# Designing a minibinder for a DUF4219 domain: a tour of the interface

The target is a DUF4219 domain-containing protein from Pentapetalae, a large group of flowering plants. The binder is a minibinder of 63 residues. Every structure and every outcome described here was computed, and none was measured in a laboratory.

Target sequence: MEHGHSLVIPPHFDGNNYAYWKVRMKAFLKSIDERVWNSVEYGWEKPTTPVSEWQTSQKEAAAFNSKAMNAIFNAVSMEEFKRISNVEVAHTAWNILQTVHEGTKAVKINKLQQLITKFESIKMSDDESFDEFYAKLNDIVNSAYNLGEIYDQPKIVRKILRSLTEDFRPKVIVITESKDVDSIPVDELVGSL

Starting binder sequence: MTERERVKAELHKLYEKYGDRFSPYEQSLYELLNYDDEIAPLFNDFELQMALNVIKRIKKELE

Backbone model:
């Protein structure tokens, strides 16, 4: 096959699994030519002069950008295509896709970081019952679980014991002297308080 | 007629019909491909067909 050495189709992106697609697409762009990937990574600055006046090196740079755009447009679904259909510079198209799909990941990570901070800072106030405190703590733990953070039983137990008001100090002392804190189930601790 | 000549002819027909609605990418691509001796050899036949398919996809969406 005299003309068929480049029969590889770019990896398809339908809006799902962006991190996986990004790695494969980077490899595909490099497989065309490292300079194609360089136009995506470092950008291409379109000359302000007419194409008829461009030097050979400027024409080559434009061609590498065009190859990158061509591959990206052929990789994406129609929904993703609409986000970038008026973009001429491959660096810009790549960054739009990255911002859209990593921005969604960034919102999830920021929410998890907020939950982790709340877990560490929450304490039982003087004007709330233990049940009210535990409900708030449990809401934090459950919300973090839904985002992929799991607090093991000993960590939750230690958090409860260090977060109680002074009124609970005698009970805390008895519990820590009579039981191994690292082995107490949360529901057993809660029932003791 | 070579595959390259076929693609360029088809691209020219699209430019005549839709050229005032070409996107910046489509306009840039059309201009680059018209400089046959310096730029066209940088594109293989598959890449040229992919480029034509992109332009057809955009025009189909406009309809």
């Amino acid at each position: 096959m005299e003309h068929g050495h480049s029969l590889v189709i770019p990896p398809h992106f339908d809006g799902n699994n962006y991190a996986y697609w990004k790695v494969r697409m980077k490899a595909f762009l490099k497989s065309i030519d490292e300079r194609v990937w360089n136009s995506v990574e470092y950008g291409w600055e379109k000359p302000t002069t007419p194409v008829s006046e461009w030097q050979t090196s400027q024409k080559e740079a434009a061609a590498f950008n065009s190859k990158a755009m061509n591959a990206i447009f052929n990789a994406v679904s129609m929904e993703e295509f609409k986000r970038i259909s008026n973009v001429e510079v491959a660096h810009t198209a790549w960054n739009i896709l990255q911002t859209v799909h990593e921005g969604t990941k960034a919102v999830k990570i920021n929410k998890l970081q907020q939950l982790i901070t709340k877990f560490e800072s929450i304490k039982m106030s003087d004007d709330e019952s233990f049940d009210e405190f535990y409900a708030k703590l449990n809401d934090i733990v459950n919300s973090a679980y839904n985002l992929g953070e799991i607090y093991d039983q000993p960590k939750i137990v230690r958090k409860i014991l260090r977060s109680l008001t002074e009124d609970f100090r005698p009970k805390v002392i008895v519990i820590t002297e009579s039981k191994d804190v690292d082995s107490i189930p949360v529901d057993e601790l809660v029932g003791s308080l | 007629m070579t595959e390259r000549e076929r693609v360029k002819a088809e691209l020219h027909k699209l430019y005549e019909k839709y050229g005032d609605r070409f996107s910046p990418y489509e306009q840039s691509l059309y201009e680059l491909l018209n400089y046959d001796d310096e730029i066209a050899p940088l594109f293989n036949d598959f890449e040229l067909q992919m480029a034509l398919n992109v332009i057809k996809r955009i025009k189909k969406e406009l309809e």

The binder sat against a mostly helical surface of the target. Its center was greasy, with A62, A63, M69, F73 and M78, and polar or charged residues ran through and around it: K59, E60, K67, N70 and N74. Loops added V8, P10 and W54 on some sides and N86 and E88 on another. The starting binder met this surface with its helix 2, its helix 3 and the loop between them. Each mutant below was compared with the current lead, the best design up to that point.

## Helix 3, near F81 and N74

The first mutant carried I58->Y, on the binder's helix 3. It was predicted to be beneficial and became the current lead. I58 had touched only the target's F81, while Y58 reached both F81 and M78. A larger, aromatic side chain probably covered more of this greasy patch.

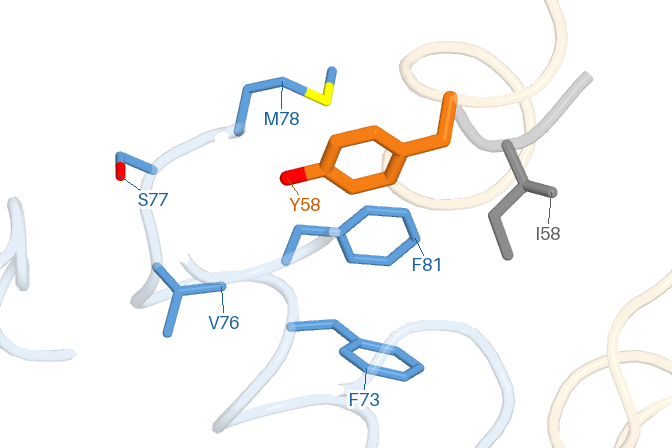
Close-up of I58->Y, with the old side chain in gray, the new one in orange and the target's F73, V76, S77, M78 and F81 in blue. In every panel, a dashed line is a polar contact in that particular model; a bond that most other predictions lack is treated as absent in the text.

The next edit was M50->R, also on helix 3. It was predicted to be strongly deleterious, so the lead stayed as it was. M50 had nestled against the target's P10 and N74, but the model could not place R50 with any confidence. A likely reason is that a charged side chain was a poor substitute for a greasy one here.

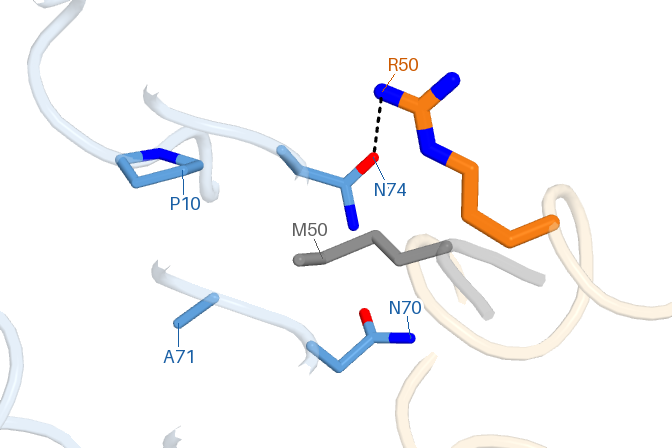
Close-up of M50->R with the target's P10, N70, A71 and N74.

## Helix 2, from E88 to V51

S28->N changed a small polar residue on the binder's helix 2. The mutant scored far below the lead, which was kept. S28 had made a hydrogen bond to the target's E88, and no reliable position emerged for N28. Asparagine is also polar but bulkier, so size may have been the problem.

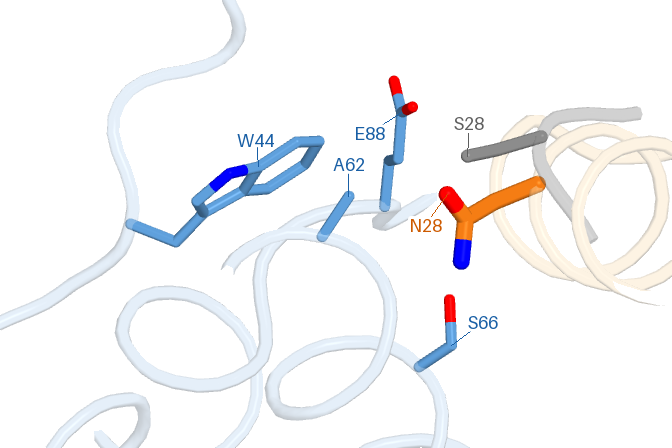
Close-up of S28->N, laid onto the earlier design's pose, with the target's W44, A62, S66 and E88.

Two edits then came together: P24->M on helix 2 and I39->G in the loop that follows it. The pair was predicted to diminish binding severely, and the lead did not change. P24 had rested on the target's N86 and E88, and I39 on its K59; neither replacement could be placed with confidence. Glycine has no side chain to cover K59, but this mutant could not show which edit did the harm.

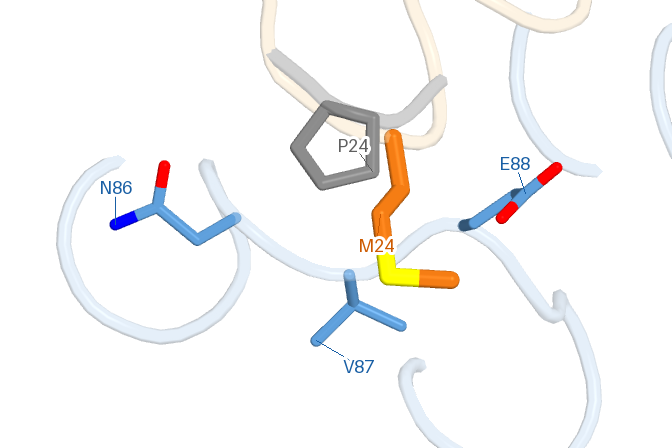
Close-up of P24->M, laid onto the earlier design's pose, with the target's N86, V87 and E88.

E31->Q, on helix 2, swapped a negative charge for a neutral group of similar size. It was predicted to be strongly deleterious and was not carried forward. E31 had made only slight contact with the target's V51, and Q31 had no dependable placement. The contacts do not explain so large a drop.

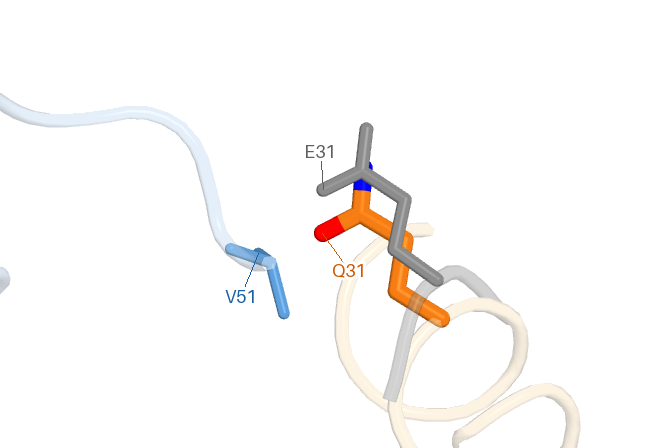
Close-up of E31->Q, laid onto the earlier design's pose, with the target's V51.

## Both helices around N70

In the next mutant, A51->L enlarged a small residue on helix 3. It scored below the lead, which stayed in place. The backbone of A51 had hydrogen-bonded to the target's N70; L51 pressed against N70 instead, and that bond was gone. The extra bulk may have disturbed a close approach.

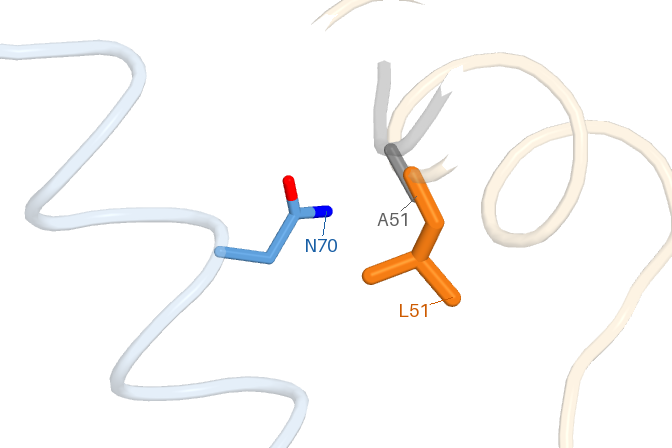
Close-up of A51->L with the target's N70.

Y25->L, on helix 2, was predicted to be deleterious, and the lead was kept. Y25 had lain against the target's S66, M69, N70 and F73. L25 kept M69 and F73 and touched E88, but lost S66 and N70, while the neighboring S28 lost its contacts with E88. Leucine has neither a ring nor a polar group, which may be why it was a poorer match for this mixed surface.

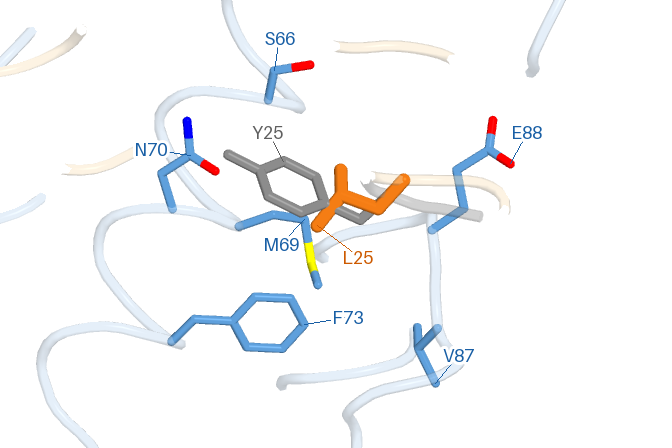
Close-up of Y25->L with the target's S66, M69, N70, F73, V87 and E88.

The same position was tried again with Y25->H. This mutant was predicted to boost binding and became the current lead. H25 kept contact with S66, M69 and F73 and formed a hydrogen bond to N70. Histidine is both aromatic and polar, which plausibly suited a patch that is partly greasy and partly polar.

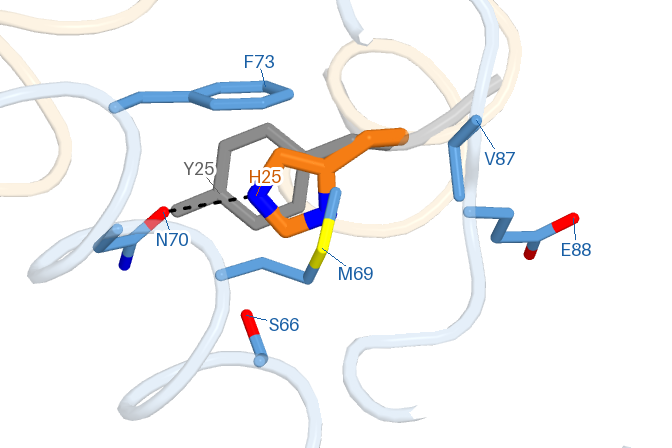
Close-up of Y25->H with the target's S66, M69, N70, F73, V87 and E88.

A51->T returned to the small helix 3 position. It was predicted to be deleterious, leaving the lead unchanged. T51 gained a hydrogen bond to the target's N70, where A51 had made only marginal contact. That bond evidently did not compensate, and threonine, like leucine, is bulkier than alanine, so limited space is a reasonable guess.

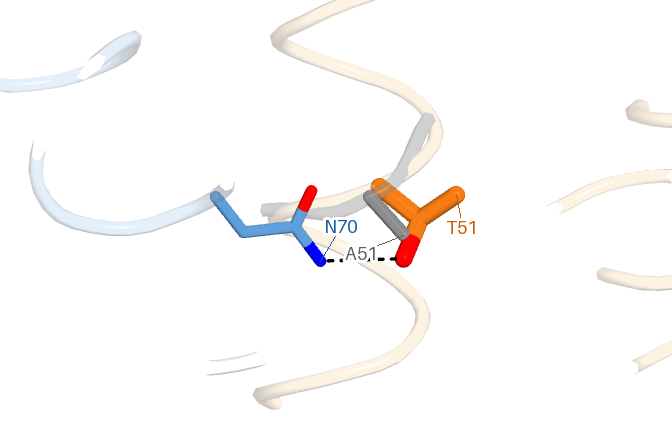
Close-up of A51->T with the target's N70.

## From V8 across to N86

The next mutant combined Y35->A, at the end of helix 2, with F46->Q, on helix 3. It scored above the lead and replaced it. Position 35 had no steady target contact before or after. F46 had lain against the target's V8; Q46 stayed there, and its side chain added a hydrogen bond to the V8 backbone. That bond may have helped, but the two edits were never separated.

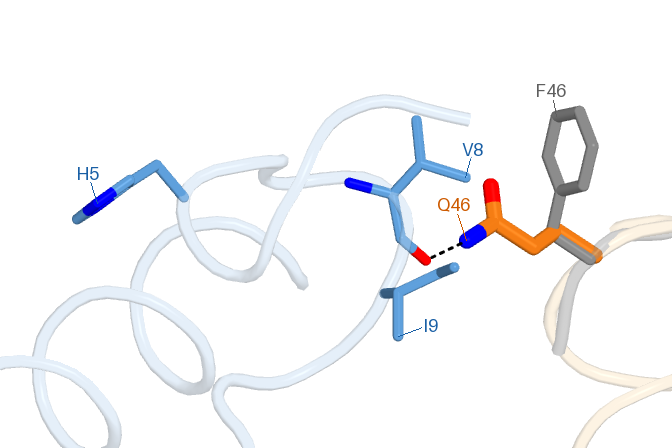
Close-up of F46->Q with the target's H5, V8 and I9.

M50->R was then tried in this new background. Again it was predicted to be strongly deleterious, and the lead held. M50 now touched the target's P10, N70, A71 and N74, and its backbone hydrogen-bonded to N74. R50 once more lacked a trustworthy position, in keeping with a greasy side chain being preferred here.

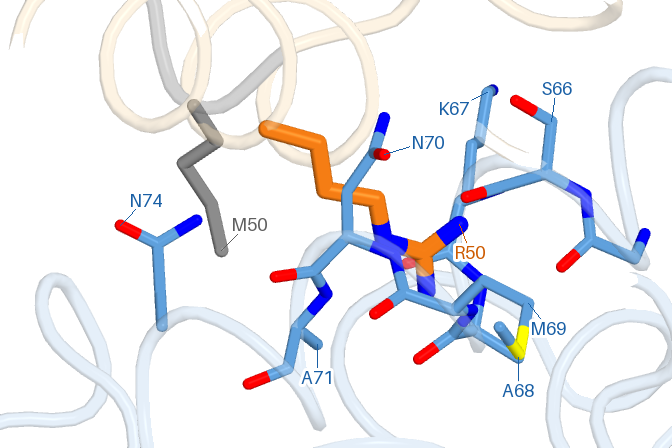
Close-up of M50->R, laid onto the earlier design's pose, with the target's N65, S66, K67, A68, M69, N70, A71 and N74.

P24->K placed a positive charge near the start of helix 2. It was predicted to be neutral, and the lead was retained. P24 had rested on the target's N86, whereas K24 met N86 through a backbone hydrogen bond. One modest contact seems to have replaced another.

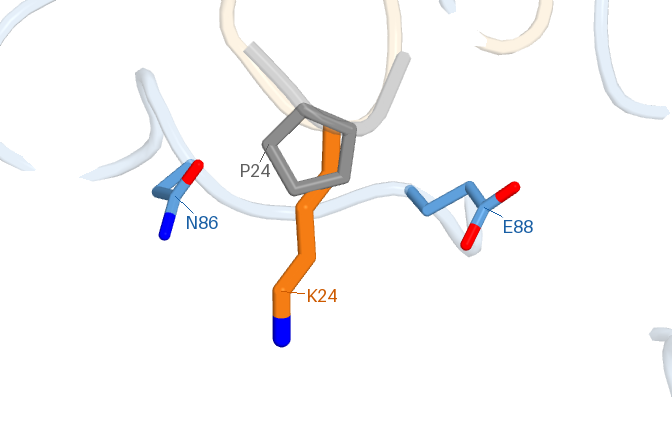
Close-up of P24->K with the target's N86 and E88.

## Helix 3 at F73, helix 2 at E88

V54->L made a greasy helix 3 residue slightly larger. The mutant scored far below the lead and was dropped. V54 had touched the target's N70 and F73; L54 kept only F73. Nearby, M50 lost A71 and its backbone bond to N74. The longer side chain may have fitted poorly.

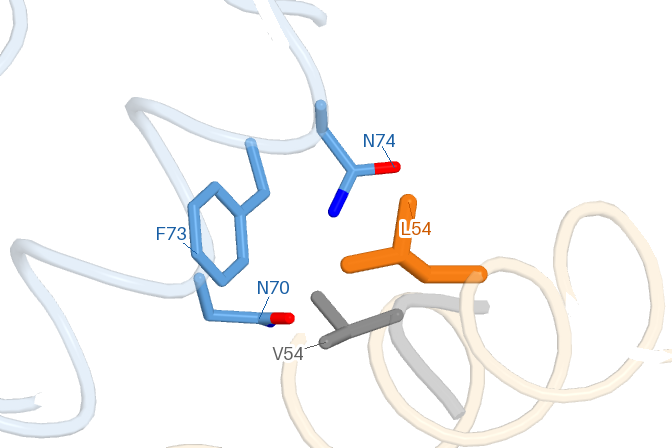
Close-up of V54->L with the target's N70, F73 and N74.

S28->D and M50->R were tested as a pair. Together they were predicted to be strongly deleterious, so the lead remained. D28 formed a salt bridge with the target's K46 but sat close to E88, which has the same charge. R50 hydrogen-bonded to the V8 backbone but gave up P10, N70, A71 and N74. M50->R had already done badly alone, so the share owed to D28 is unclear.

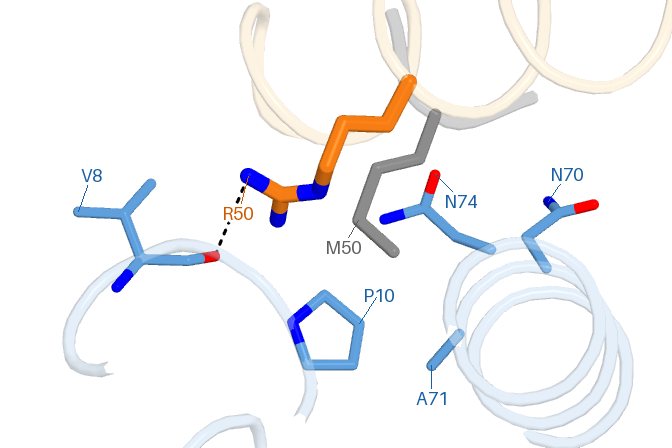
Close-up of M50->R with the target's V8, P10, N70, A71 and N74.

## The loop at A63 and K67, and its surroundings

Another pair joined F43->T, in the loop, to E61->V, on helix 3. It was predicted to diminish binding severely, and the lead did not move. F43 had covered the target's A63 and K67, and E61 had touched M78; neither new residue could be placed reliably. Threonine offers much less greasy surface than phenylalanine, but the pair leaves the blame undivided.

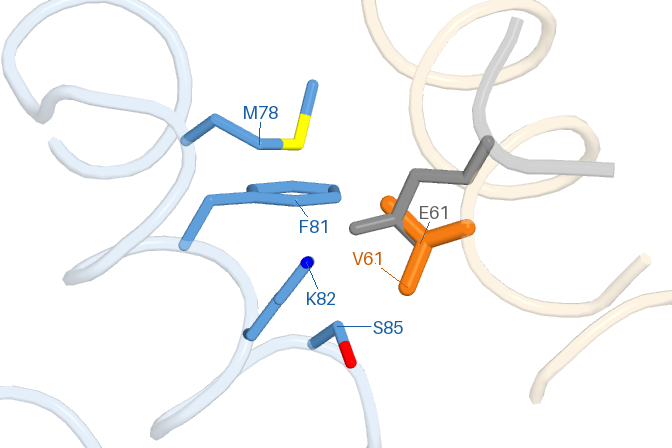
Close-up of E61->V with the target's M78, F81, K82 and S85.

E31->Y revisited helix 2. It was predicted to be deleterious and was not adopted. Y31 gained firm contact with the target's V51, but elsewhere L32 lost W54, E38 lost its salt bridge with K59, and L42 lost A63. The bulky ring may have cost its neighbors more than it gained.

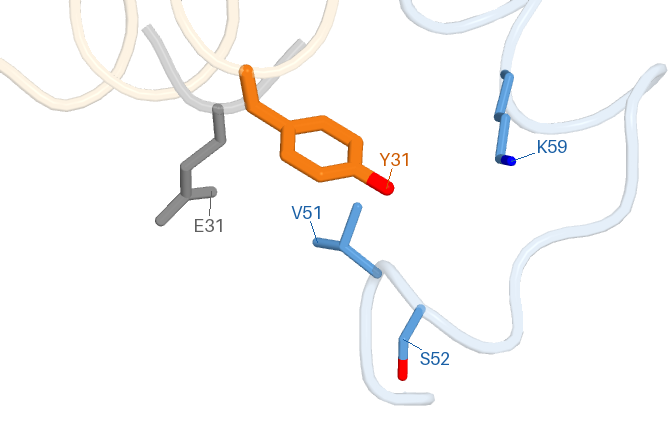
Close-up of E31->Y with the target's V51, S52 and K59.

F43->H tested the loop position by itself. It scored far below the lead, which was kept. The contacts of F43 with A63 and K67 had no dependable counterpart in H43. Histidine keeps a ring but is more polar, so greasiness probably mattered here.

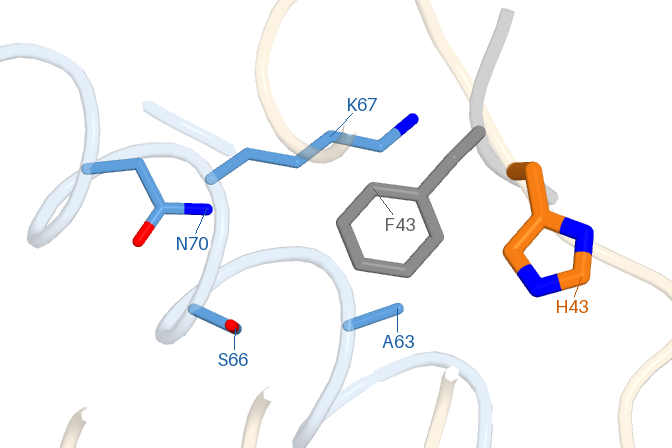
Close-up of F43->H, laid onto the earlier design's pose, with the target's A63, S66, K67 and N70.

E38->Q and I39->L changed two neighboring loop residues. The pair was predicted to be neutral, and the lead stayed. Both positions lost their contacts with the target's K59, including the salt bridge from E38. Meanwhile L32 moved onto K59 and A63, and S28 hydrogen-bonded to K46, which may have balanced the loss.

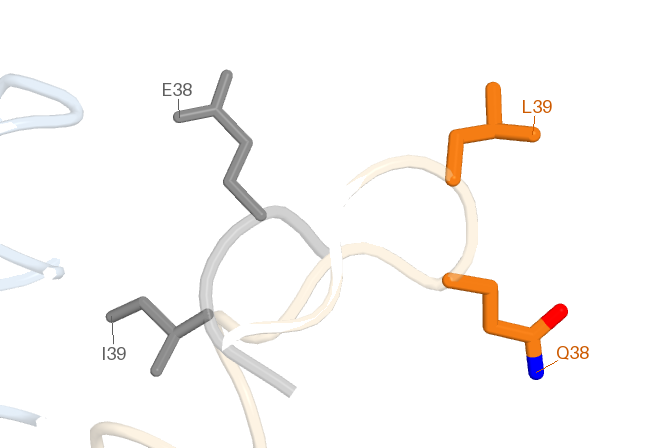
Close-up of I39->L and E38->Q, with the old binder laid onto the new pose and no target residue close enough to be drawn.

The overall best design was therefore the start plus I58->Y, Y25->H, Y35->A and F46->Q. It was predicted to bind far better than the starting design.

Final binder sequence: MTERERVKAELHKLYEKYGDRFSPHEQSLYELLNADDEIAPLFNDQELQMALNVIKRYKKELE

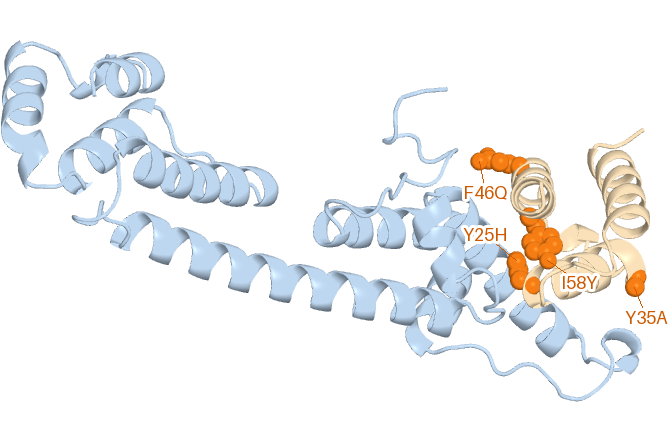
The whole final complex, with the target in pale blue, the binder in pale orange and the side chains that differ from the start as orange spheres.

## What this target wants from a binder

The predictions favor a greasy core with polar contacts at chosen points. On helix 3, they favor methionine at 50 and valine at 54, against P10, N70, A71, F73 and N74; arginine at 50 and leucine at 54 are best avoided. Position 51 should stay as small as alanine, and tyrosine is preferred to isoleucine at 58.

On helix 2, position 25 favors a ring with polar character, histidine above tyrosine and both above leucine. Serine suits 28, near E88; asparagine fared badly there, while aspartate was tried only alongside a harmful edit. Glutamate at 31 is worth keeping, though the contacts do not say why.

In the loop, phenylalanine at 43 appears important for covering A63 and K67. Positions 38 and 39 tolerated a joint change, and 24 accepted lysine. Glutamine at 46 looks promising beside V8, but it was tested only together with alanine at 35.